User: The target is a bacterial ABM domain-containing protein: MVDNCVSIHPYFVIKPGCSDQFREVCKKFISKTSSEQGCLYYGFSFAGHQAFCREGYVDADAALLHLDNVGVVIQEALQYAEIERLEIHGNADQLDILKEKVAALNPVLFTLEQGFRH

The starting design is a 64-residue minibinder: GKLIRKLKKLVKKVKSGSLKPVVAYVQLSRMEKEIETEEEREEYERVKEFFQELIEEEDERRKQ

Here is the predicted structure of the unmutated complex.
């Protein structure tokens, strides 16, 4: 397998009354992320009070740089939402690079064993 | 107590460079519900401010 993509799967629960504010924060996430050369796709999906960010990076290093790039936006987002669940998917080598650095986020790590990406 | 020890451990990891400030901030936000005493509230708020400053400093450096 030669796919080094790392995808991050944050599941947000928007706080009562904070739907508009959270959506404004999503615009800031998109603005900061749009310049990241290592970002493959990035967007927010909504289901009622739940939100999800569909995001992927060329490798673990790109995913870590993203966290640095959007730190102030994450800080703002947590005023309006909680992260209910976090998953990180990638091949074993890529997950080894990032797992200690993100362990405090308590993510579920999914090891990519089969598949492709162009 | 227990929360104070968790907070000190979190700060140590950030200061040593083994944990990114933004990651620590997310973990910290989940600990707010564990606050039971005024001492714990004061320490929580000091740690929160410390991480916020680090995150903001990183953001400013990335703009340059």
């Amino acid at each position: 397998m030669v796919d080094n993509c790392v995808s991050i799967h944050p599941y947000f629960v928007i706080k009562p009354g904070c739907s508009d504010q959270f959506r404004e924060v999503c615009k800031k996430f998109i603005s900061k992320t749009s310049s990241e050369q290592g970002c493959l796709y990035y967007g927010f999906s909504f289901a009622g009070h739940q939100a999800f960010c569909r995001e992927g990076y060329v490798d673990a290093d790109a995913a870590l740089l993203h966290l640095d790039n959007v730190g102030v936006v994450i800080q703002e987002a947590l005023q309006y939402a909680e992260i209910e669940r976090l998953e990180i998917h990638g091949n074993a080598d890529q997950l080894d690079i990032l797992k200690e650095k993100v362990a405090a986020l308590n993510p579920v790590l999914f090891t990519l064993e089969q598949g492709f990406r162009h | 107590g227990k929360l104070i020890r968790k907070l000190k451990k979190l700060v140590k990891k950030v200061k040593s460079g083994s944990l990114k400030p933004v990651v620590a901030y997310v973990q910290l936000s989940r600990m707010e519900k564990e606050i039971e005493t005024e001492e714990e509230r004061e320490e929580y708020e000091r740690v929160k401010e410390f991480f916020q400053e680090l995150i903001e400093e990183e953001d400013e450096r990335r703009k340059q």

Where do they meet?

Reply: On a mostly helical target surface, where hydrophobic Val72, Ile74, Leu78, Ile83, Ala104 and Leu105 lie alongside Gly71 and the polar Lys32, Asp68 and Gln75. The binder covers it with helices 2 and 3 and the loop before helix 2. However plausible, all structures and binding effects here are computed, not measured.

User: Does K20S/V26I strengthen or weaken the complex with the target?

Reply: It is predicted to strengthen it, making this candidate the current lead, on which further mutations build. In the binder's loop, Ser20 gives up Lys20's salt bridge to target Asp68 and contact with Leu64. In helix 2, Ile26 keeps valine's contact with target Leu105 and also reaches Ile74. The extra carbon may fill hydrophobic space, though nearby binder residues lose contacts and neither mutation is tested alone.

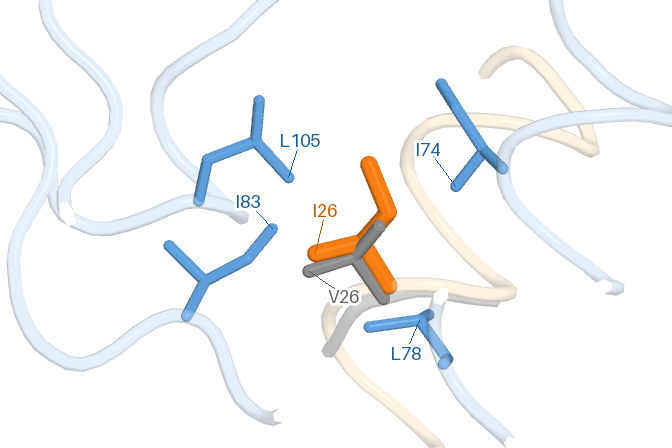
V26I, with the old side chain gray, the new one orange, and target Ile74, Leu78, Ile83 and Leu105 blue. Each close-up shows one of several predicted models, with close polar atoms joined by dashes; the text follows the consensus of the predictions, so the two can differ.

User: Does the R30Y/D59L variant retain less affinity than the current lead?

Reply: Yes, far less is predicted. In the lead, binder Arg30 hydrogen-bonds to the backbone of target Leu105, while Asp59 in helix 3 forms a salt bridge with target Lys32. Leucine cannot replace that charge pairing, which may matter, but the candidate cannot be placed reliably.

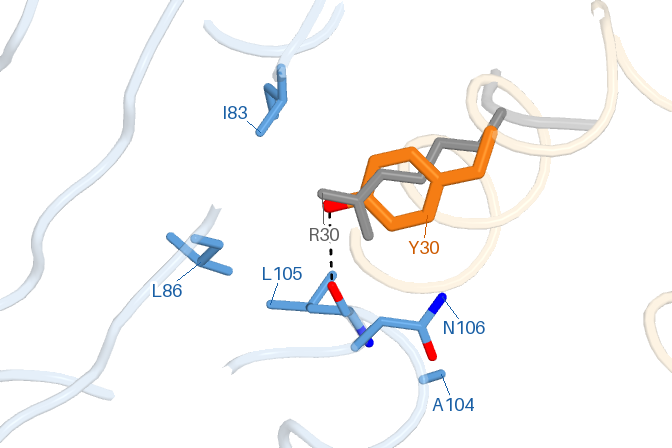
R30Y beside target Ile83, Leu86 and Leu105.

User: Will V23K/E56D let the binder engage the target more strongly?

Reply: No, it is expected to engage much less strongly, and its position is uncertain. Binder Val23 rests against target Leu105, whereas binder Glu56 only grazes Val72 and Gln75. Putting a charged lysine against a hydrophobic patch seems the likelier problem.

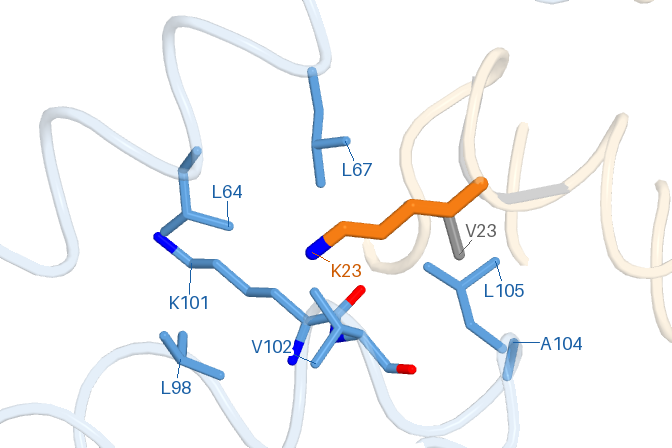
V23K laid onto the earlier design's pose, near target Lys101, Val102 and Leu105.

User: How's binding affected by Y25R/E56Q/R62Y?

Reply: Very negatively, in the prediction. Binder Arg25 keeps Tyr25's contact with target Leu78 but loses Gln75. Binder Tyr62 forfeits Arg62's salt bridge to target Asp68 and finds no lasting partner, while position 56 stays peripheral. Losing either the ring at 25 or the charge pair could be costly.

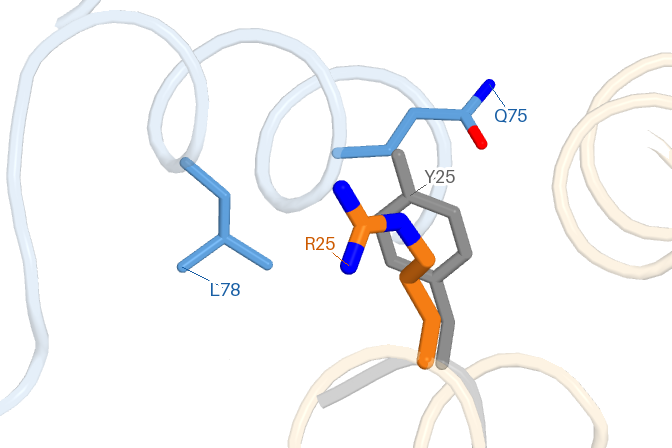
Y25R with target Gln75 and Leu78.

User: Would Y25L/S29W strengthen how the binder grips the target?

Reply: No, the predicted grip is much weaker, with no dependable arrangement to inspect. The binder loses the ring lying against target Gln75 and Leu78, and its small Ser29, which just brushes Leu78, becomes a tryptophan that may crowd the interface.

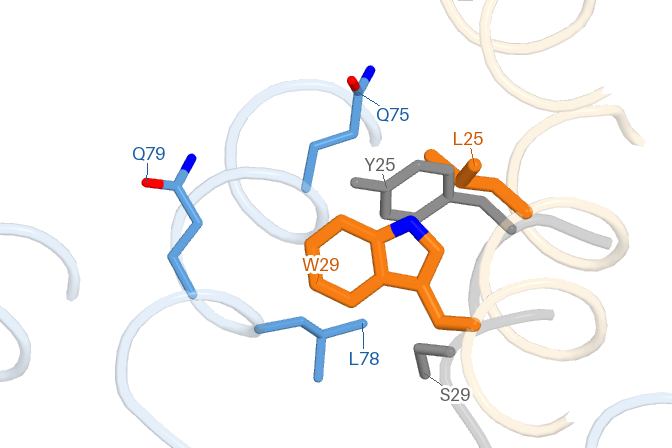
Y25L/S29W near target Gln75, Leu78 and Gln79.

User: Does V23I/Y25F/R30F leave the binder's affinity intact?

Reply: Predicted affinity actually increases, and this becomes the current lead. Binder Ile23 adds target Val102 to valine's contact with Leu105. Binder Phe25 holds target Gln75 and Leu78 without tyrosine's hydroxyl. Binder Phe30 trades arginine's hydrogen bond for nonpolar contact with target Ile83 and Leu105. Together they plausibly match helix 2 better to this hydrophobic surface.

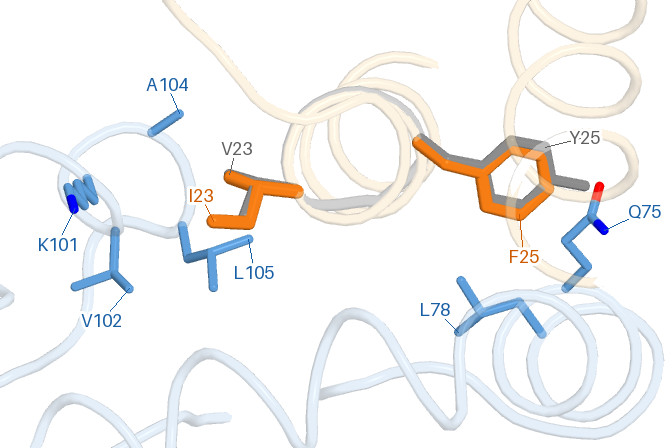
V23I/Y25F with target Gln75, Leu78, Val102 and Leu105.

User: Does Y44H/Q52S strengthen or weaken the complex?

Reply: It strengthens the modelled complex, and both helix 3 mutations join the current lead. Binder Gln52 leans on target Gln75, whereas the shorter Ser52 hydrogen-bonds to it. Position 44 has no persistent target contact before or after, so serine offers the more visible explanation, though it is not isolated.

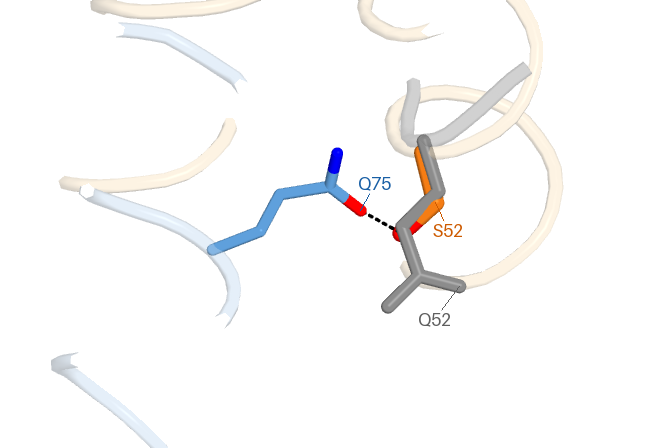
Q52S beside target Gln75.

User: Does the S52M variant retain less affinity than the current lead?

Reply: Yes, it is predicted to retain less. Binder Met52 touches target Gln75 but loses serine's hydrogen bond. A salt bridge gained between binder Arg62 and target Asp68 apparently does not compensate.

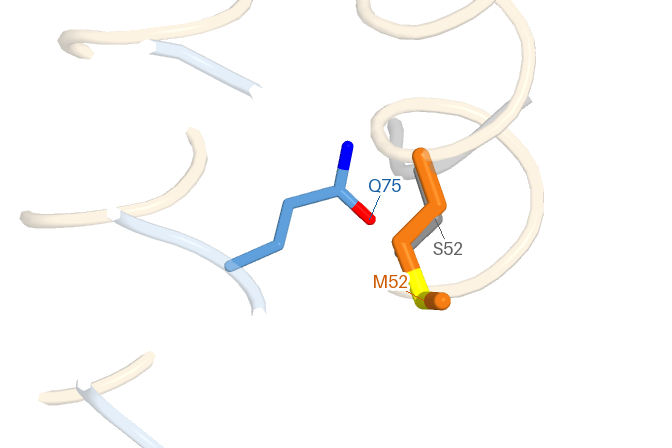
S52M beside target Gln75.

User: Will I23L/F30I let the binder engage more strongly?

Reply: No, far less strongly by prediction, and no trustworthy placement emerges. In the lead, binder Ile23 meets target Val102 and Leu105, and binder Phe30 covers Ile83 and Leu105. Both replacements remain hydrophobic, suggesting that shape matters too.

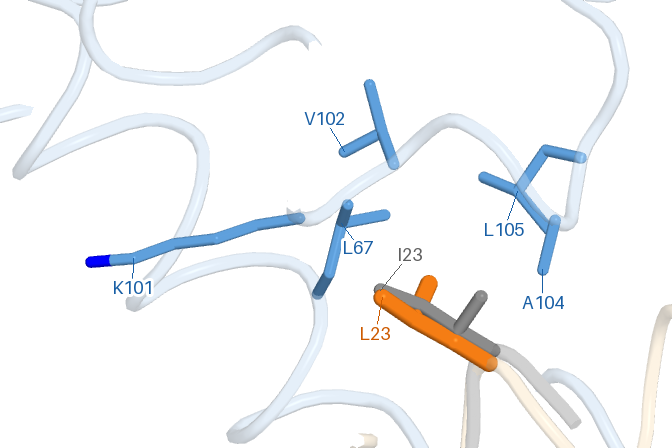
I23L near target Leu67, Val102 and Leu105.

User: How's binding affected by K9G/V22T?

Reply: Predicted binding hardly changes, so the current lead stays. Position 9 in helix 1 makes no sustained target contact either way. Binder Thr22 sits against target Gly71 as Val22 does, probably because the two side chains have similar shapes.

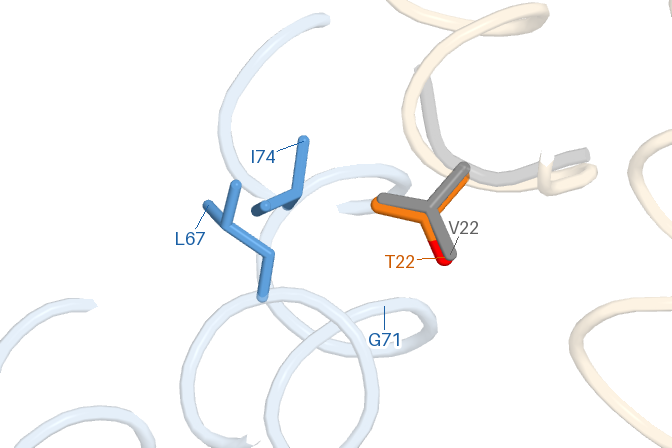
V22T with target Leu67, Gly71 and Ile74.

User: Would S52L/R62H strengthen the binder's grip?

Reply: No, it greatly weakens the computed grip. Binder Leu52 contacts target Gln75 without serine's hydrogen bond. Binder Arg62, despite lying near the like-charged target Lys32, reaches Asp68 and Asn69 and bonds to Asp68's backbone; the shorter histidine only skims Asp68. Both lost hydrogen bonds may contribute.

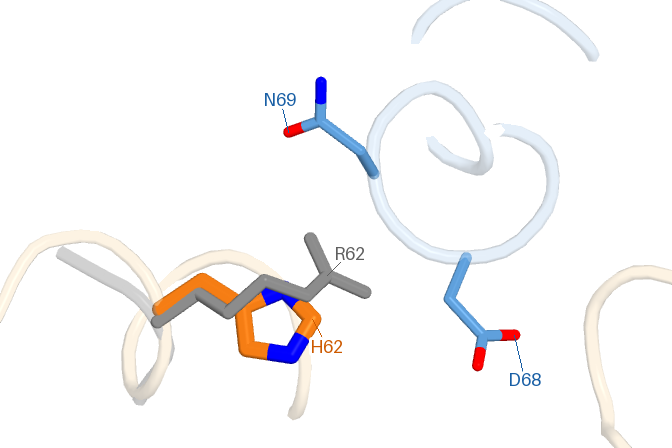
R62H near target Asp68 and Asn69.

User: Does S52N leave affinity intact?

Reply: No, predicted affinity drops. Binder Asn52 keeps a hydrogen bond to target Gln75 and adds both packing and a backbone hydrogen bond, so the contacts do not explain the loss.

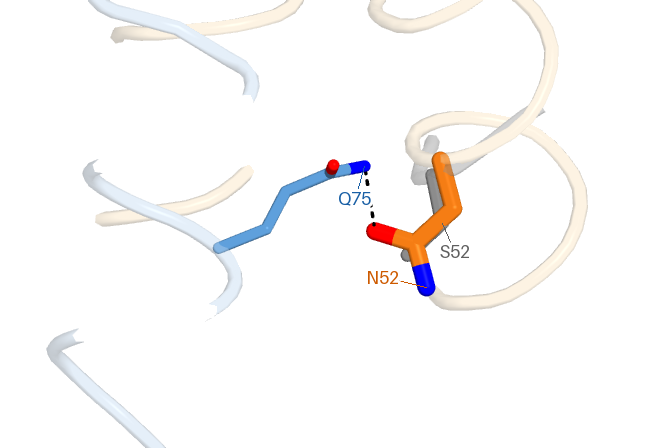
S52N beside target Gln75.

User: Does I23L/Q27F/R62K strengthen or weaken the complex?

Reply: It is predicted to weaken it sharply. Binder Leu23 still meets target Val102 and Leu105, and binder Phe27, like glutamine, meets Ala104. Binder Lys62 keeps the bond to target Asp68's backbone but loses arginine's packing against Asp68 and Asn69. Binder Ile55 also parts from target Gln75. This candidate alone cannot separate the causes.

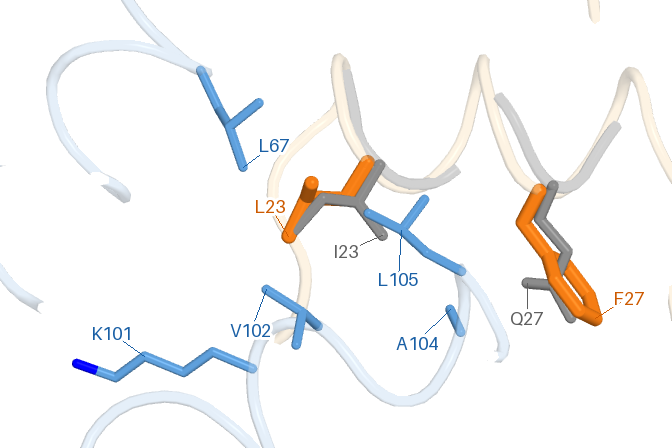
I23L/Q27F with target Val102, Ala104 and Leu105.

User: Does I23L/Q27F by itself retain less affinity than the current lead?

Reply: Yes, much less is expected, so the loss does not require R62K. Both mutated residues keep their partners. Target Gln75 again loses binder Ile55, though it gains a hydrogen bond from binder Glu56. Altered branching at 23 or bulk at 27 may shift how the binder sits.

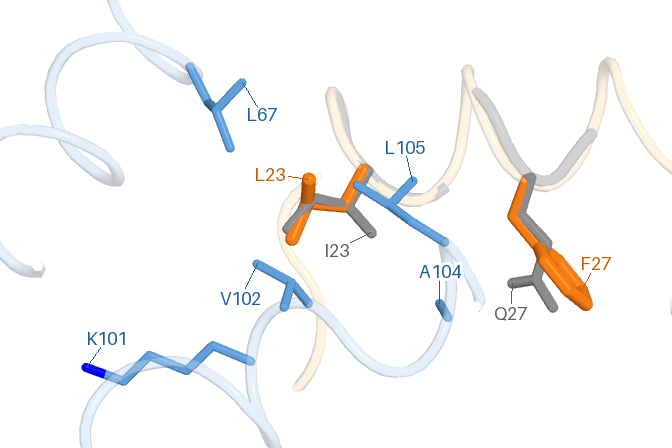
I23L/Q27F near target Leu67, Val102, Ala104 and Leu105.

User: Will I55T let the binder engage more strongly?

Reply: No, modelled engagement is far weaker. Thr55 in helix 3 keeps isoleucine's contacts with target Gly71, Val72 and Gln75, even adding a hydrogen bond to Gln75. Target Asp68 gains a salt bridge with binder Arg62 but also an unfavorable neighbor in binder Glu58. A smaller, more polar side chain probably covers the nonpolar patch less well.

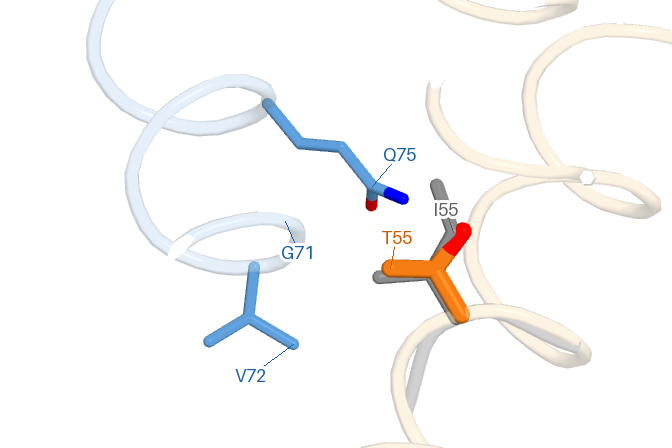
I55T with target Gly71, Val72 and Gln75.

User: How's binding affected by F25L/F30I?

Reply: Negatively, by a wide predicted margin, and the new contacts cannot be assigned with confidence. The binder loses one ring from target Gln75 and Leu78 and another from Ile83 and Leu105. Smaller branched side chains may be unable to replace those broad faces.

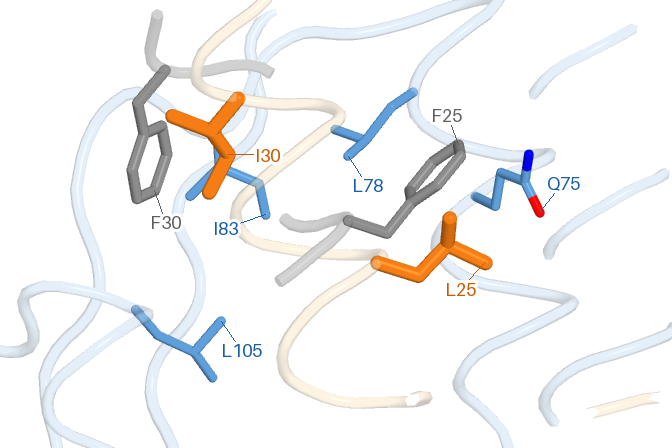
F25L/F30I near target Gln75, Leu78, Ile83 and Leu105.

User: Would I23L/I26V/S52T strengthen the grip?

Reply: No, it is computed to loosen it greatly. Binder Leu23 loses target Val102 and binder Val26 loses target Ile74, leaving both with only Leu105. Binder Thr52 touches target Gln75 without serine's hydrogen bond. These losses may add up.

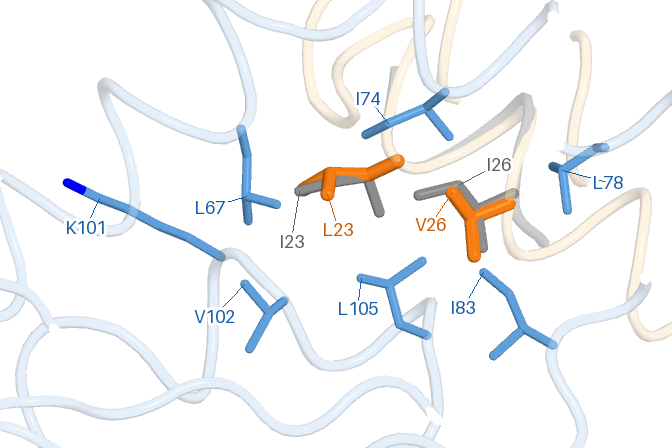
I23L/I26V with target Ile74, Val102 and Leu105.

User: Does Q27A leave affinity intact?

Reply: Predicted affinity actually rises, making this the current lead. Ala27 in helix 2 keeps glutamine's contact with target Ala104. Elsewhere, binder Ser20 gains a hydrogen bond to target Asp68, while binder Arg62 loses Asn69. Small, helix-favoring alanine may let the surfaces settle together, which fits the poor showing of both Phe27 candidates.

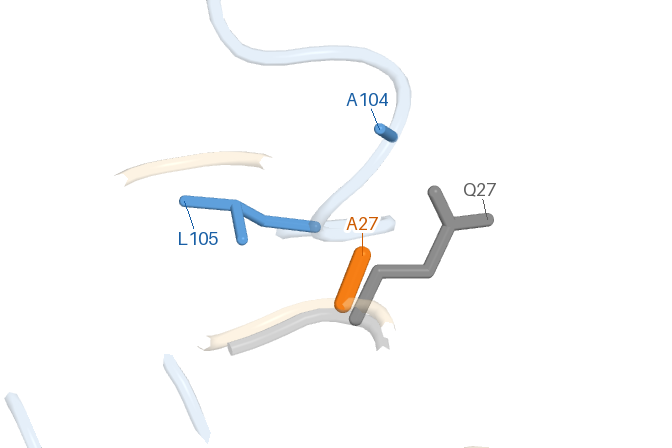
Q27A beside target Ala104 and Leu105.

User: Does S52M/E56D strengthen or weaken the complex?

Reply: Neither, as predicted, so the current lead stays. In this lead, binder Ser52 and Glu56 only graze target Gln75. Met52 now lies against it and makes a backbone hydrogen bond, and Asp56 also hydrogen-bonds to it. Aspartate may offset methionine's earlier cost, but the lead has changed too.

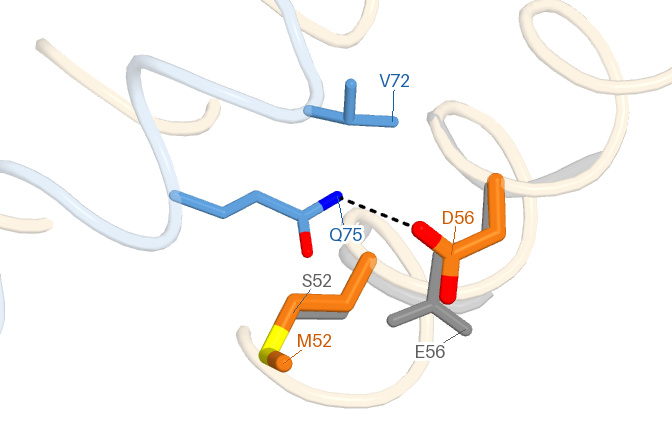
S52M/E56D near target Val72 and Gln75.

User: Which design comes out best overall?

Reply: The one carrying K20S/V23I/Y25F/V26I/Q27A/R30F/Y44H/Q52S, which has a confidently modelled interface and is predicted to bind far better than the start: GKLIRKLKKLVKKVKSGSLSPVIAFIALSFMEKEIETEEEREEHERVKEFFSELIEEEDERRKQ

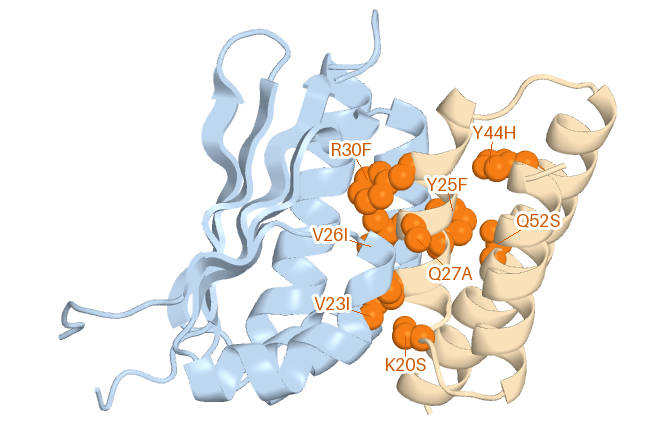
The final complex, with the target pale blue, the binder pale orange, and side chains that differ from the start as orange spheres.

User: What does this target want from a binder?

Reply: The predictions favor a closely fitted hydrophobic face on helix 2. That means isoleucines at 23 and 26 against target Leu105, with 26 also reaching Ile74, and phenylalanines at 25 and 30 over target Leu78 and Ile83, although these preferences come from combined mutations. Alanine suits 27, opposite target Ala104, and valine or threonine fits 22, opposite Gly71.

On helix 3, they favor hydrophobic Ile55 over target Gly71 and Val72, and serine at 52 near Gln75, though that choice depends on context. Polar contacts complete the modelled interface: binder Asp59 pairs with target Lys32, and binder Ser20 and Arg62 meet target Asp68.

They argue against threonine at 55 and, less directly, against lysine or leucine at 23, bulk at 27 or 29, losing either ring, or replacing Asp59 or Arg62. Extra hydrogen bonds to target Gln75 do not by themselves promise better predicted binding.